# Nanobody replacements at the surface of a Planctomycetia DUF1842 protein

The target was a DUF1842 domain-containing protein from Planctomycetia, possibly one domain of it: MIKDLEKLLTGAKMTGQFTVTGKADKPPAKEEYTITLAQKIPEGDLWLIKANIKYGNTDKTFPIPLEIKWAGDTPVITLTNLSIPGLGTFSSRVVIYEGRYAGTWQHDKVGGHLFGTIERAEDSKKEEKK

The starting binder was a 122-residue nanobody: QVQLQESGGGLVQPGGSLTLSCAASGYTSRIIWMGWFRQAPGKENEGVAAIFPLTNYTTYADSVKGRFTISRDNAKDTVYLRMNSLKPEDTAIYYCASYYYPDYEPGLKQYWGQGTQVTVSS

The site comprised target strand residues, including Phe62, Pro63, Pro65, Glu67 and Leu82 to Ile84, together with the loops at Ile41 to Asp45 and Pro85 to Gly86. Numbering runs sequentially along each chain, without an antibody scheme. All structures and binding changes described here were computed, and none was measured in the laboratory.

## The binder loops over the target strands

In the first round, I32D replaced a CDR1 isoleucine resting on target Pro65, and Q110Y a CDR3 glutamine that only grazed target Ser83. The model predicted a weaker interface, and the starting design remained the running best. No reliable pose emerged, although a carboxylate would plausibly suit the nonpolar proline ring less well than isoleucine.

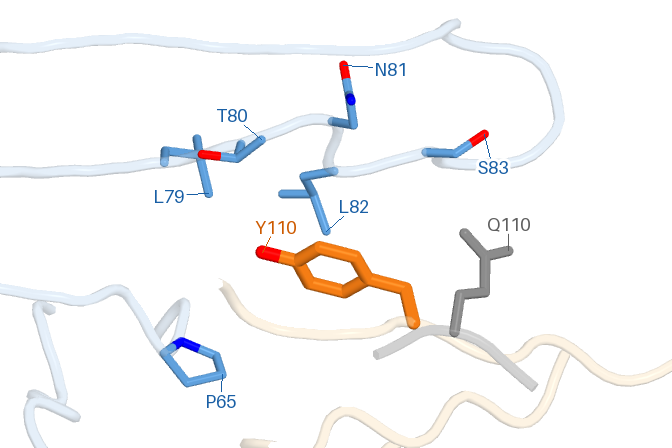
Q110Y near target Pro65, Leu82 and Ser83, with the old side chain gray, the new one orange and target residues blue. In every panel, a dashed line is a polar contact in that particular model; some don't hold up in repeat predictions, and the text doesn't count them.

The next round combined W33I with Y57F. Binder Trp33 had covered target Ser83, Ile84 and Pro85 and hydrogen-bonded to the Ser83 backbone, while Tyr57 in CDR2 lay against target Phe62. In this binder, the pair boosted predicted binding and was carried forward. Ile33 touched only Ile84, but binder Tyr99 now bonded to the Ser83 backbone. Phe57 reached both Phe62 and Pro63, a nonpolar patch that may favor a ring without a hydroxyl.

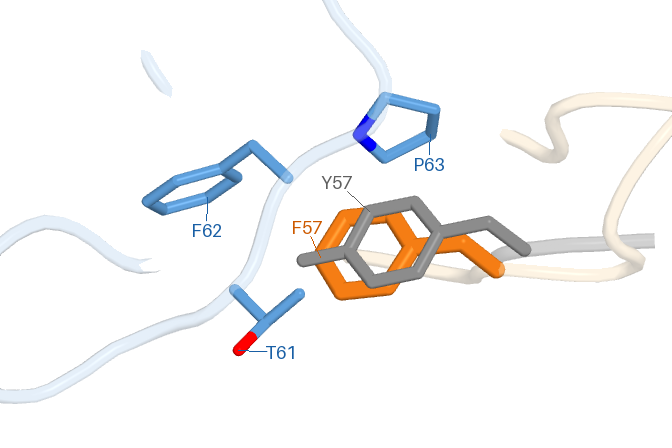
Y57F beside target Thr61, Phe62 and Pro63.

R30A, I33W, Y99L and L108F followed together. Binder Arg30 had formed a salt bridge with target Glu43, and Ile33 had touched Ile84. In CDR3, Tyr99 had contacted target Leu82 and Ser83, and Leu108 target Pro65. With these replacements, the target was expected to find the nanobody a tighter partner, so all were kept.

Ala30 gave up the salt bridge, Trp33 recovered its original contacts, and Leu99 retained Leu82. Phe108 spanned target Leu46, Pro65 and Leu66, perhaps filling that hydrophobic surface more completely. Binder Phe52 also gained Pro65, and binder Tyr101 a hydrogen bond to target Glu67, although binder Lys65 approached the like-charged target Lys60.

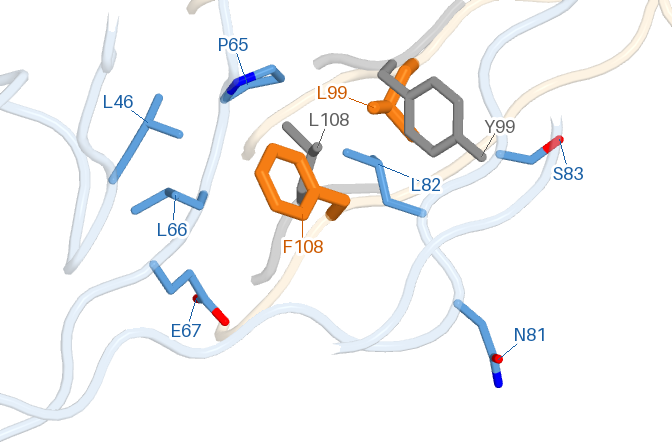
L108F and Y99L among target Leu46, Pro65, Leu66, Leu82 and Ser83.

## CDR3 and the acidic loop

Y101R and D103Y both altered CDR3. Tyr101 had packed against target Glu43, Leu46 and Glu67, with hydrogen bonds to Glu67 and the backbone of Asp45 and Leu46. Asp103 had sat near the like-charged Glu43. The predicted result was far worse, and the pair was discarded. Tyr103 packed on Glu43, but Arg101 kept only Leu46. Complementary charge apparently could not substitute for the tyrosine's ring and hydrogen bonds.

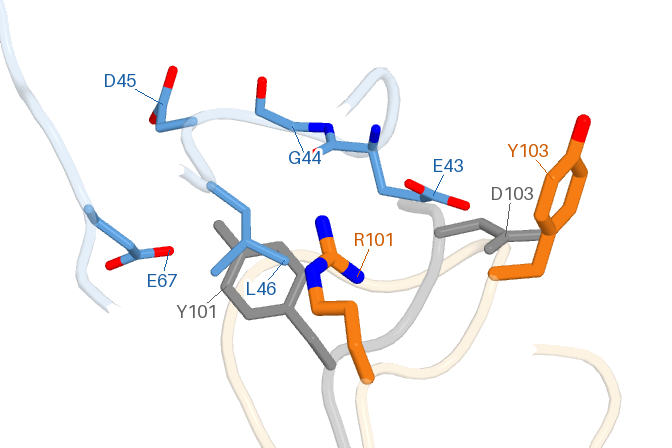
Y101R and D103Y beside target Glu43, Asp45, Leu46 and Glu67.

## The margins and center of the binding face

I31R in CDR1 and P53A in CDR2 replaced residues with no persistent target contact. The model indicated a stronger interface, making this the running best. Neither new residue made a steady contact either. Elsewhere, binder Thr59 gained a hydrogen bond to the target Pro85 backbone, the two lysines no longer lay close, and Trp33 lost Ile84. The effect was probably indirect, perhaps through loop conformation.

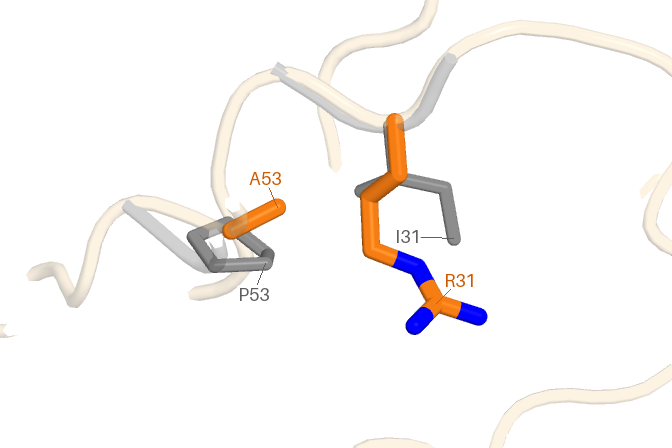
I31R and P53A, with no target residue close enough to be drawn.

A50Y enlarged a CDR2 alanine lying against target Pro85, while L99W enlarged a leucine that now only brushed target Leu82. Predicted binding fell sharply, and neither was retained. The model could not place the binder with confidence. Crowding was a possible cause, particularly where the small alanine had already reached Pro85.

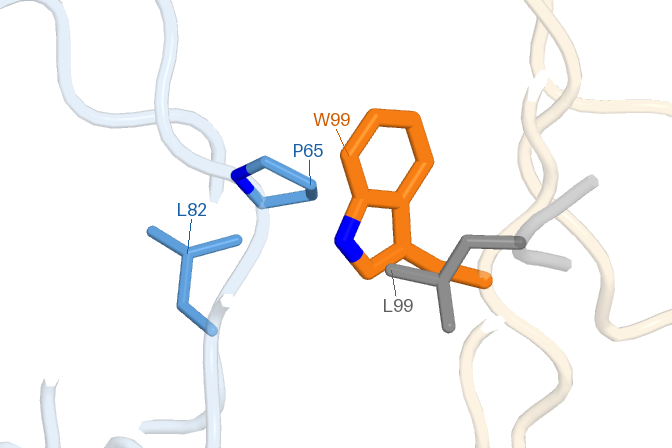
L99W near target Pro65 and Leu82.

The following round introduced F57L, L99F, Y101L and D103M. Binder Phe57 had covered target Phe62 and Pro63, Leu99 had skimmed Leu82, Tyr101 had linked the acidic loop to Glu67, and Asp103 had remained near Glu43. This variant was predicted to be a much looser partner and was set aside. It had no dependable pose from which to assign a cause, though leucine could not have reproduced the hydroxyl bonding of Tyr101.

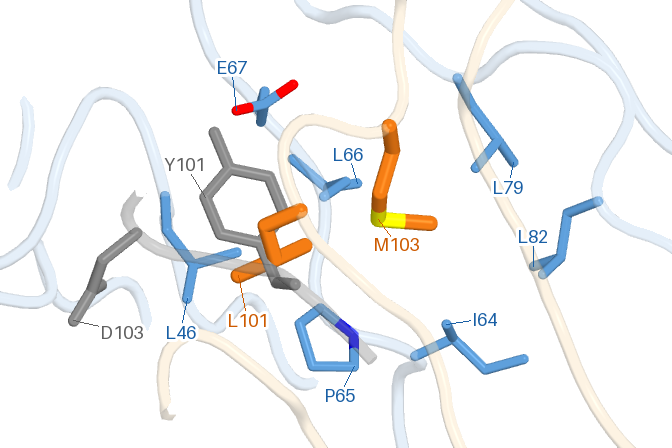
Y101L and D103M with target Leu46, Pro65, Glu67 and Leu82.

P102L and P106N removed CDR3 prolines, neither in steady contact with the target. The computed verdict was better, and both were adopted. The new side chains also lacked steady contacts, but binder Tyr104 gained a backbone hydrogen bond to target Lys69, and Asp103 no longer crowded Glu43. Because proline restricts the backbone, its removal may have let the loop settle more favorably.

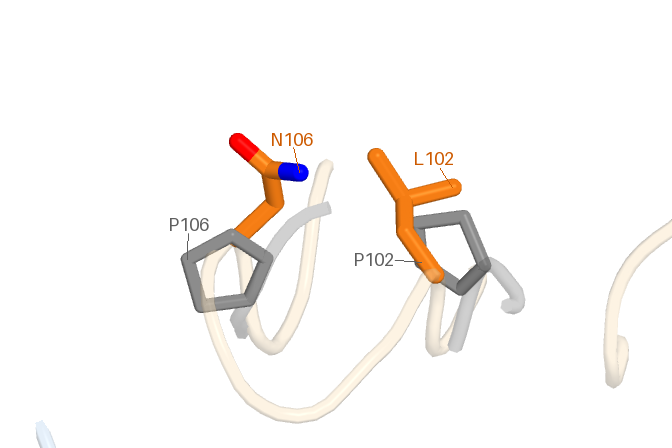
P106N and P102L, with no target residue within drawing range.

## Around target Glu43, Leu46 and Glu67

A30R was paired with Y104N. Binder Ala30 had rested against target Glu43, and Tyr104 had offered only its backbone bond to Lys69. The modelled interface strengthened, and this design became the running best. Arg30 restored the salt bridge, while Asn104 kept the backbone bond and packed against target Gly44 and Asp45; Tyr101 lost a contact with Gly44. Charge pairing and a compact polar residue both seemed suited to this acidic loop, although their contributions were not separated.

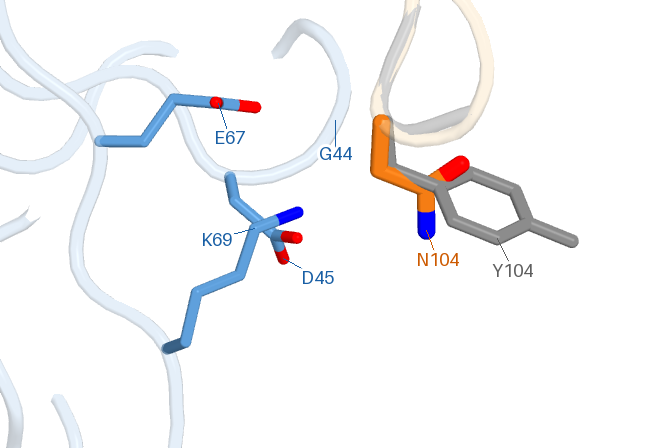
Y104N beside target Gly44, Asp45, Glu67 and Lys69.

Y101E and F108Y then replaced the tyrosine bonded to target Asp45 and Glu67 and the phenylalanine covering target Leu46, Pro65 and Leu82. Together they greatly reduced predicted binding and were rejected. Glu101 lay near Glu67, suggesting repulsion, and Tyr108 retained only Leu82. The Arg30 salt bridge and the packing of Asn104 also disappeared.

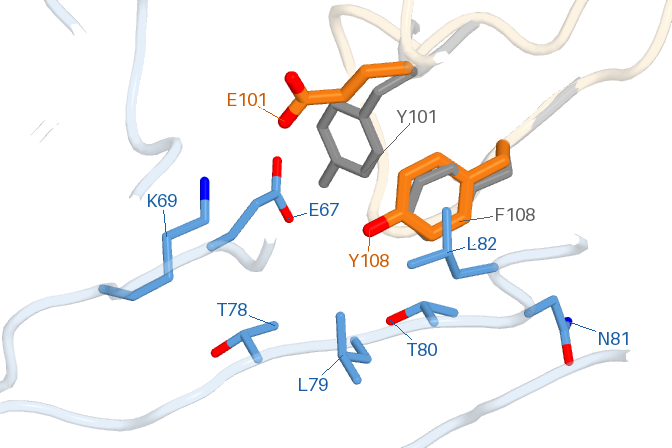
F108Y and Y101E near target Glu67, Lys69 and Leu82, with the old binder laid onto the new pose.

W33K and Y101K substituted lysines for the binder's rings at target Ser83 and Pro85, and at Leu46 and Glu67, respectively. The target was expected to hold this variant far more loosely, so the running best stood. No trustworthy pose was obtained. Flexible, charged chains were presumably poor substitutes for rings that both packed and hydrogen-bonded.

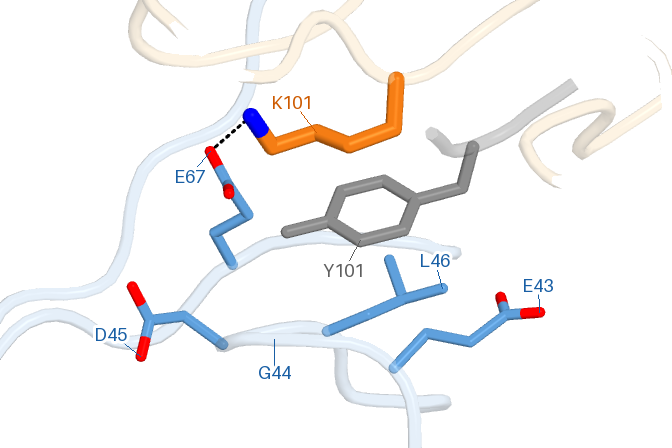
Y101K with target Glu43, Asp45, Leu46 and Glu67.

Y101I again changed the tyrosine between the acidic loop and target Glu67, while N104Y reversed the replacement beside target Gly44, Asp45 and Lys69. The prediction was much worse, and both were dropped. Ile101 scarcely reached Leu46, and Tyr104 had no stable contact. The pose shifted, with binder Phe57 leaving target Pro63 for Lys60 and binder Phe52 exchanging Pro65 for Phe62. Since an earlier running best had carried Tyr104, the loss of Tyr101 was the likelier cause.

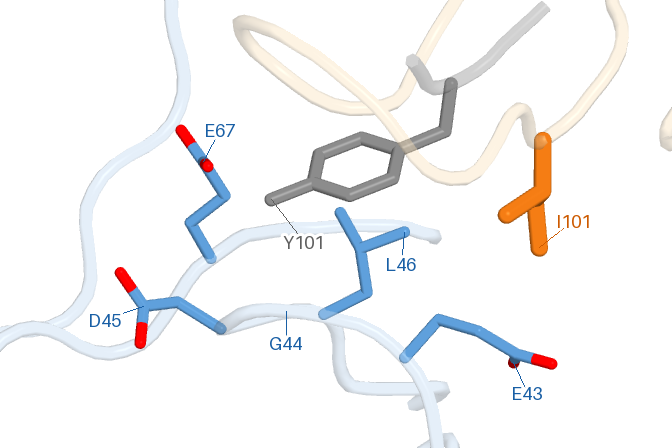
Y101I beside target Glu43, Asp45, Leu46 and Glu67.

## The hydrophobic surface and its polar rim

R30L removed the arginine paired with target Glu43, and F108D the ring over target Leu46, Pro65 and Leu82. The model reported a much weaker interface, leaving the running best unchanged. The pose was too uncertain to interpret. Alanine had been tolerated at position 30, so suspicion fell mainly on introducing aspartate at a hydrophobic patch.

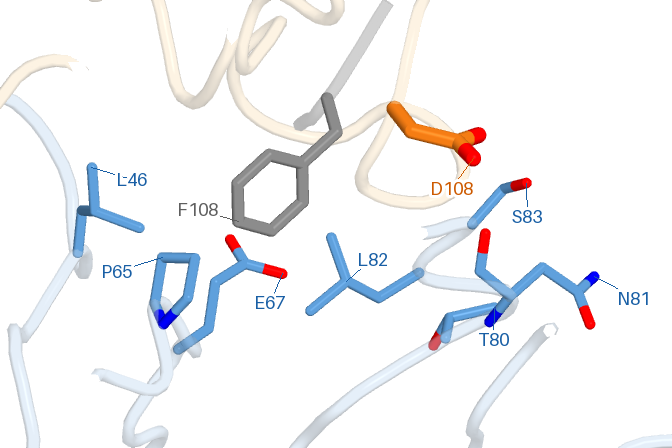
F108D among target Leu46, Pro65, Glu67 and Leu82.

F52Q replaced a CDR2 ring spanning target Pro63, Pro65 and Ile84, and Y101A truncated the tyrosine at Leu46 and Glu67. Predicted binding dropped steeply, and the pair was not kept. Gln52 contacted only Pro63, adding a hydrogen bond to its backbone. Ala101 hardly met Leu46, and binder Asn104 lost its contacts. The new bond seemingly could not repay the lost aromatic packing and CDR3 bonding.

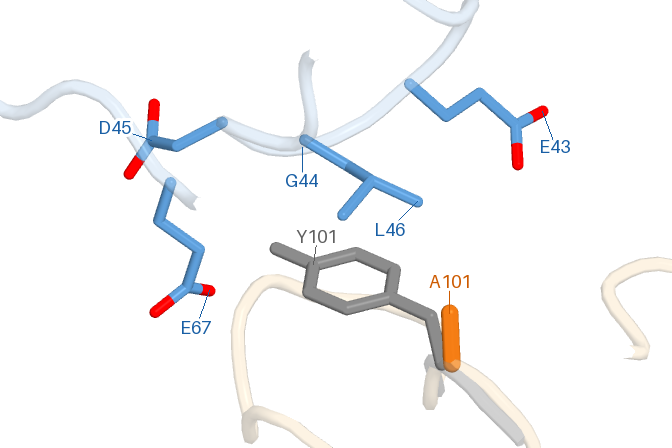
Y101A near target Glu43, Asp45, Leu46 and Glu67.

L99Y restored tyrosine where leucine packed on target Leu82, and D103Q neutralized an aspartate at the fringe of target Glu67. The variant was predicted to be a looser partner and was not adopted. Tyr99 still touched Leu82 and Gln103 reached Glu43, but binder Asn104 lost Gly44, Asp45 and Lys69. Either replacement might have disturbed the seating of CDR3.

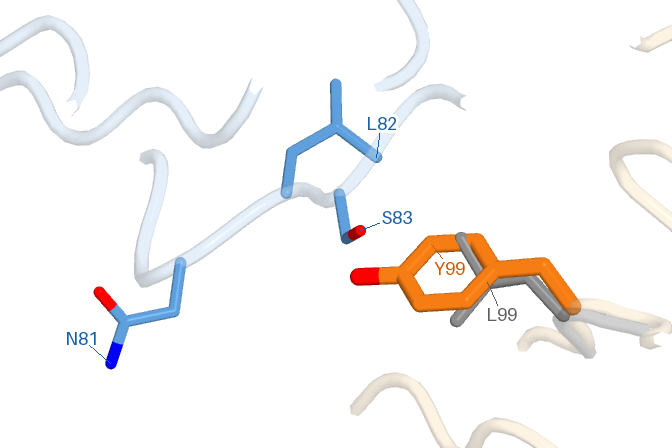
L99Y beside target Asn81, Leu82 and Ser83.

## Preferences of the site

The best design overall came from the A30R and Y104N round. It had a confidently modelled interface and far better predicted binding than the start, from which it differed by I31R, P53A, Y57F, Y99L, P102L, Y104N, P106N and L108F.

Its sequence was: QVQLQESGGGLVQPGGSLTLSCAASGYTSRRIWMGWFRQAPGKENEGVAAIFALTNFTTYADSVKGRFTISRDNAKDTVYLRMNSLKPEDTAIYYCASLYYLDNENGFKQYWGQGTQVTVSS

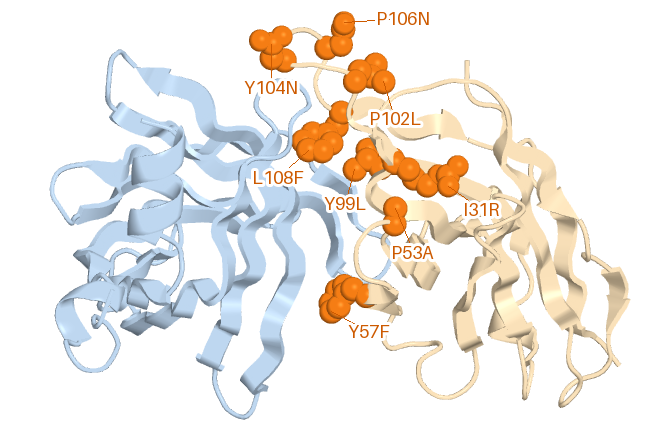
The whole final complex, with the target pale blue, the binder pale orange and side chains that differ from the start as orange spheres.

Replacements always came in groups, so preferences at single positions remain inferences. The predictions favored nonpolar cover for the target's exposed hydrophobic residues: binder Phe52 and Phe57 around Phe62, Pro63 and Ile84, and binder Ile32, Leu99 and Phe108 across Leu46, Pro65 and Leu82. Target Pro85 was met by the binder's Phe37, small Ala50, and hydrogen-bonding Trp33 and Thr59, although one improved design lacked the tryptophan.

On the acidic side, the most consistent preference was for binder Tyr101, which packed on target Leu46 while bonding to Asp45 and Glu67. Every variant lacking it fared far worse. The predictions also favored Arg30 opposite target Glu43, a compact Asn104 beside the loop, and a CDR3 without prolines at 102 and 106. They argued against charged or polar groups at binder positions 32, 52 and 108, added bulk at 50 and 99, and exchanging Tyr101 for a charged or aliphatic side chain.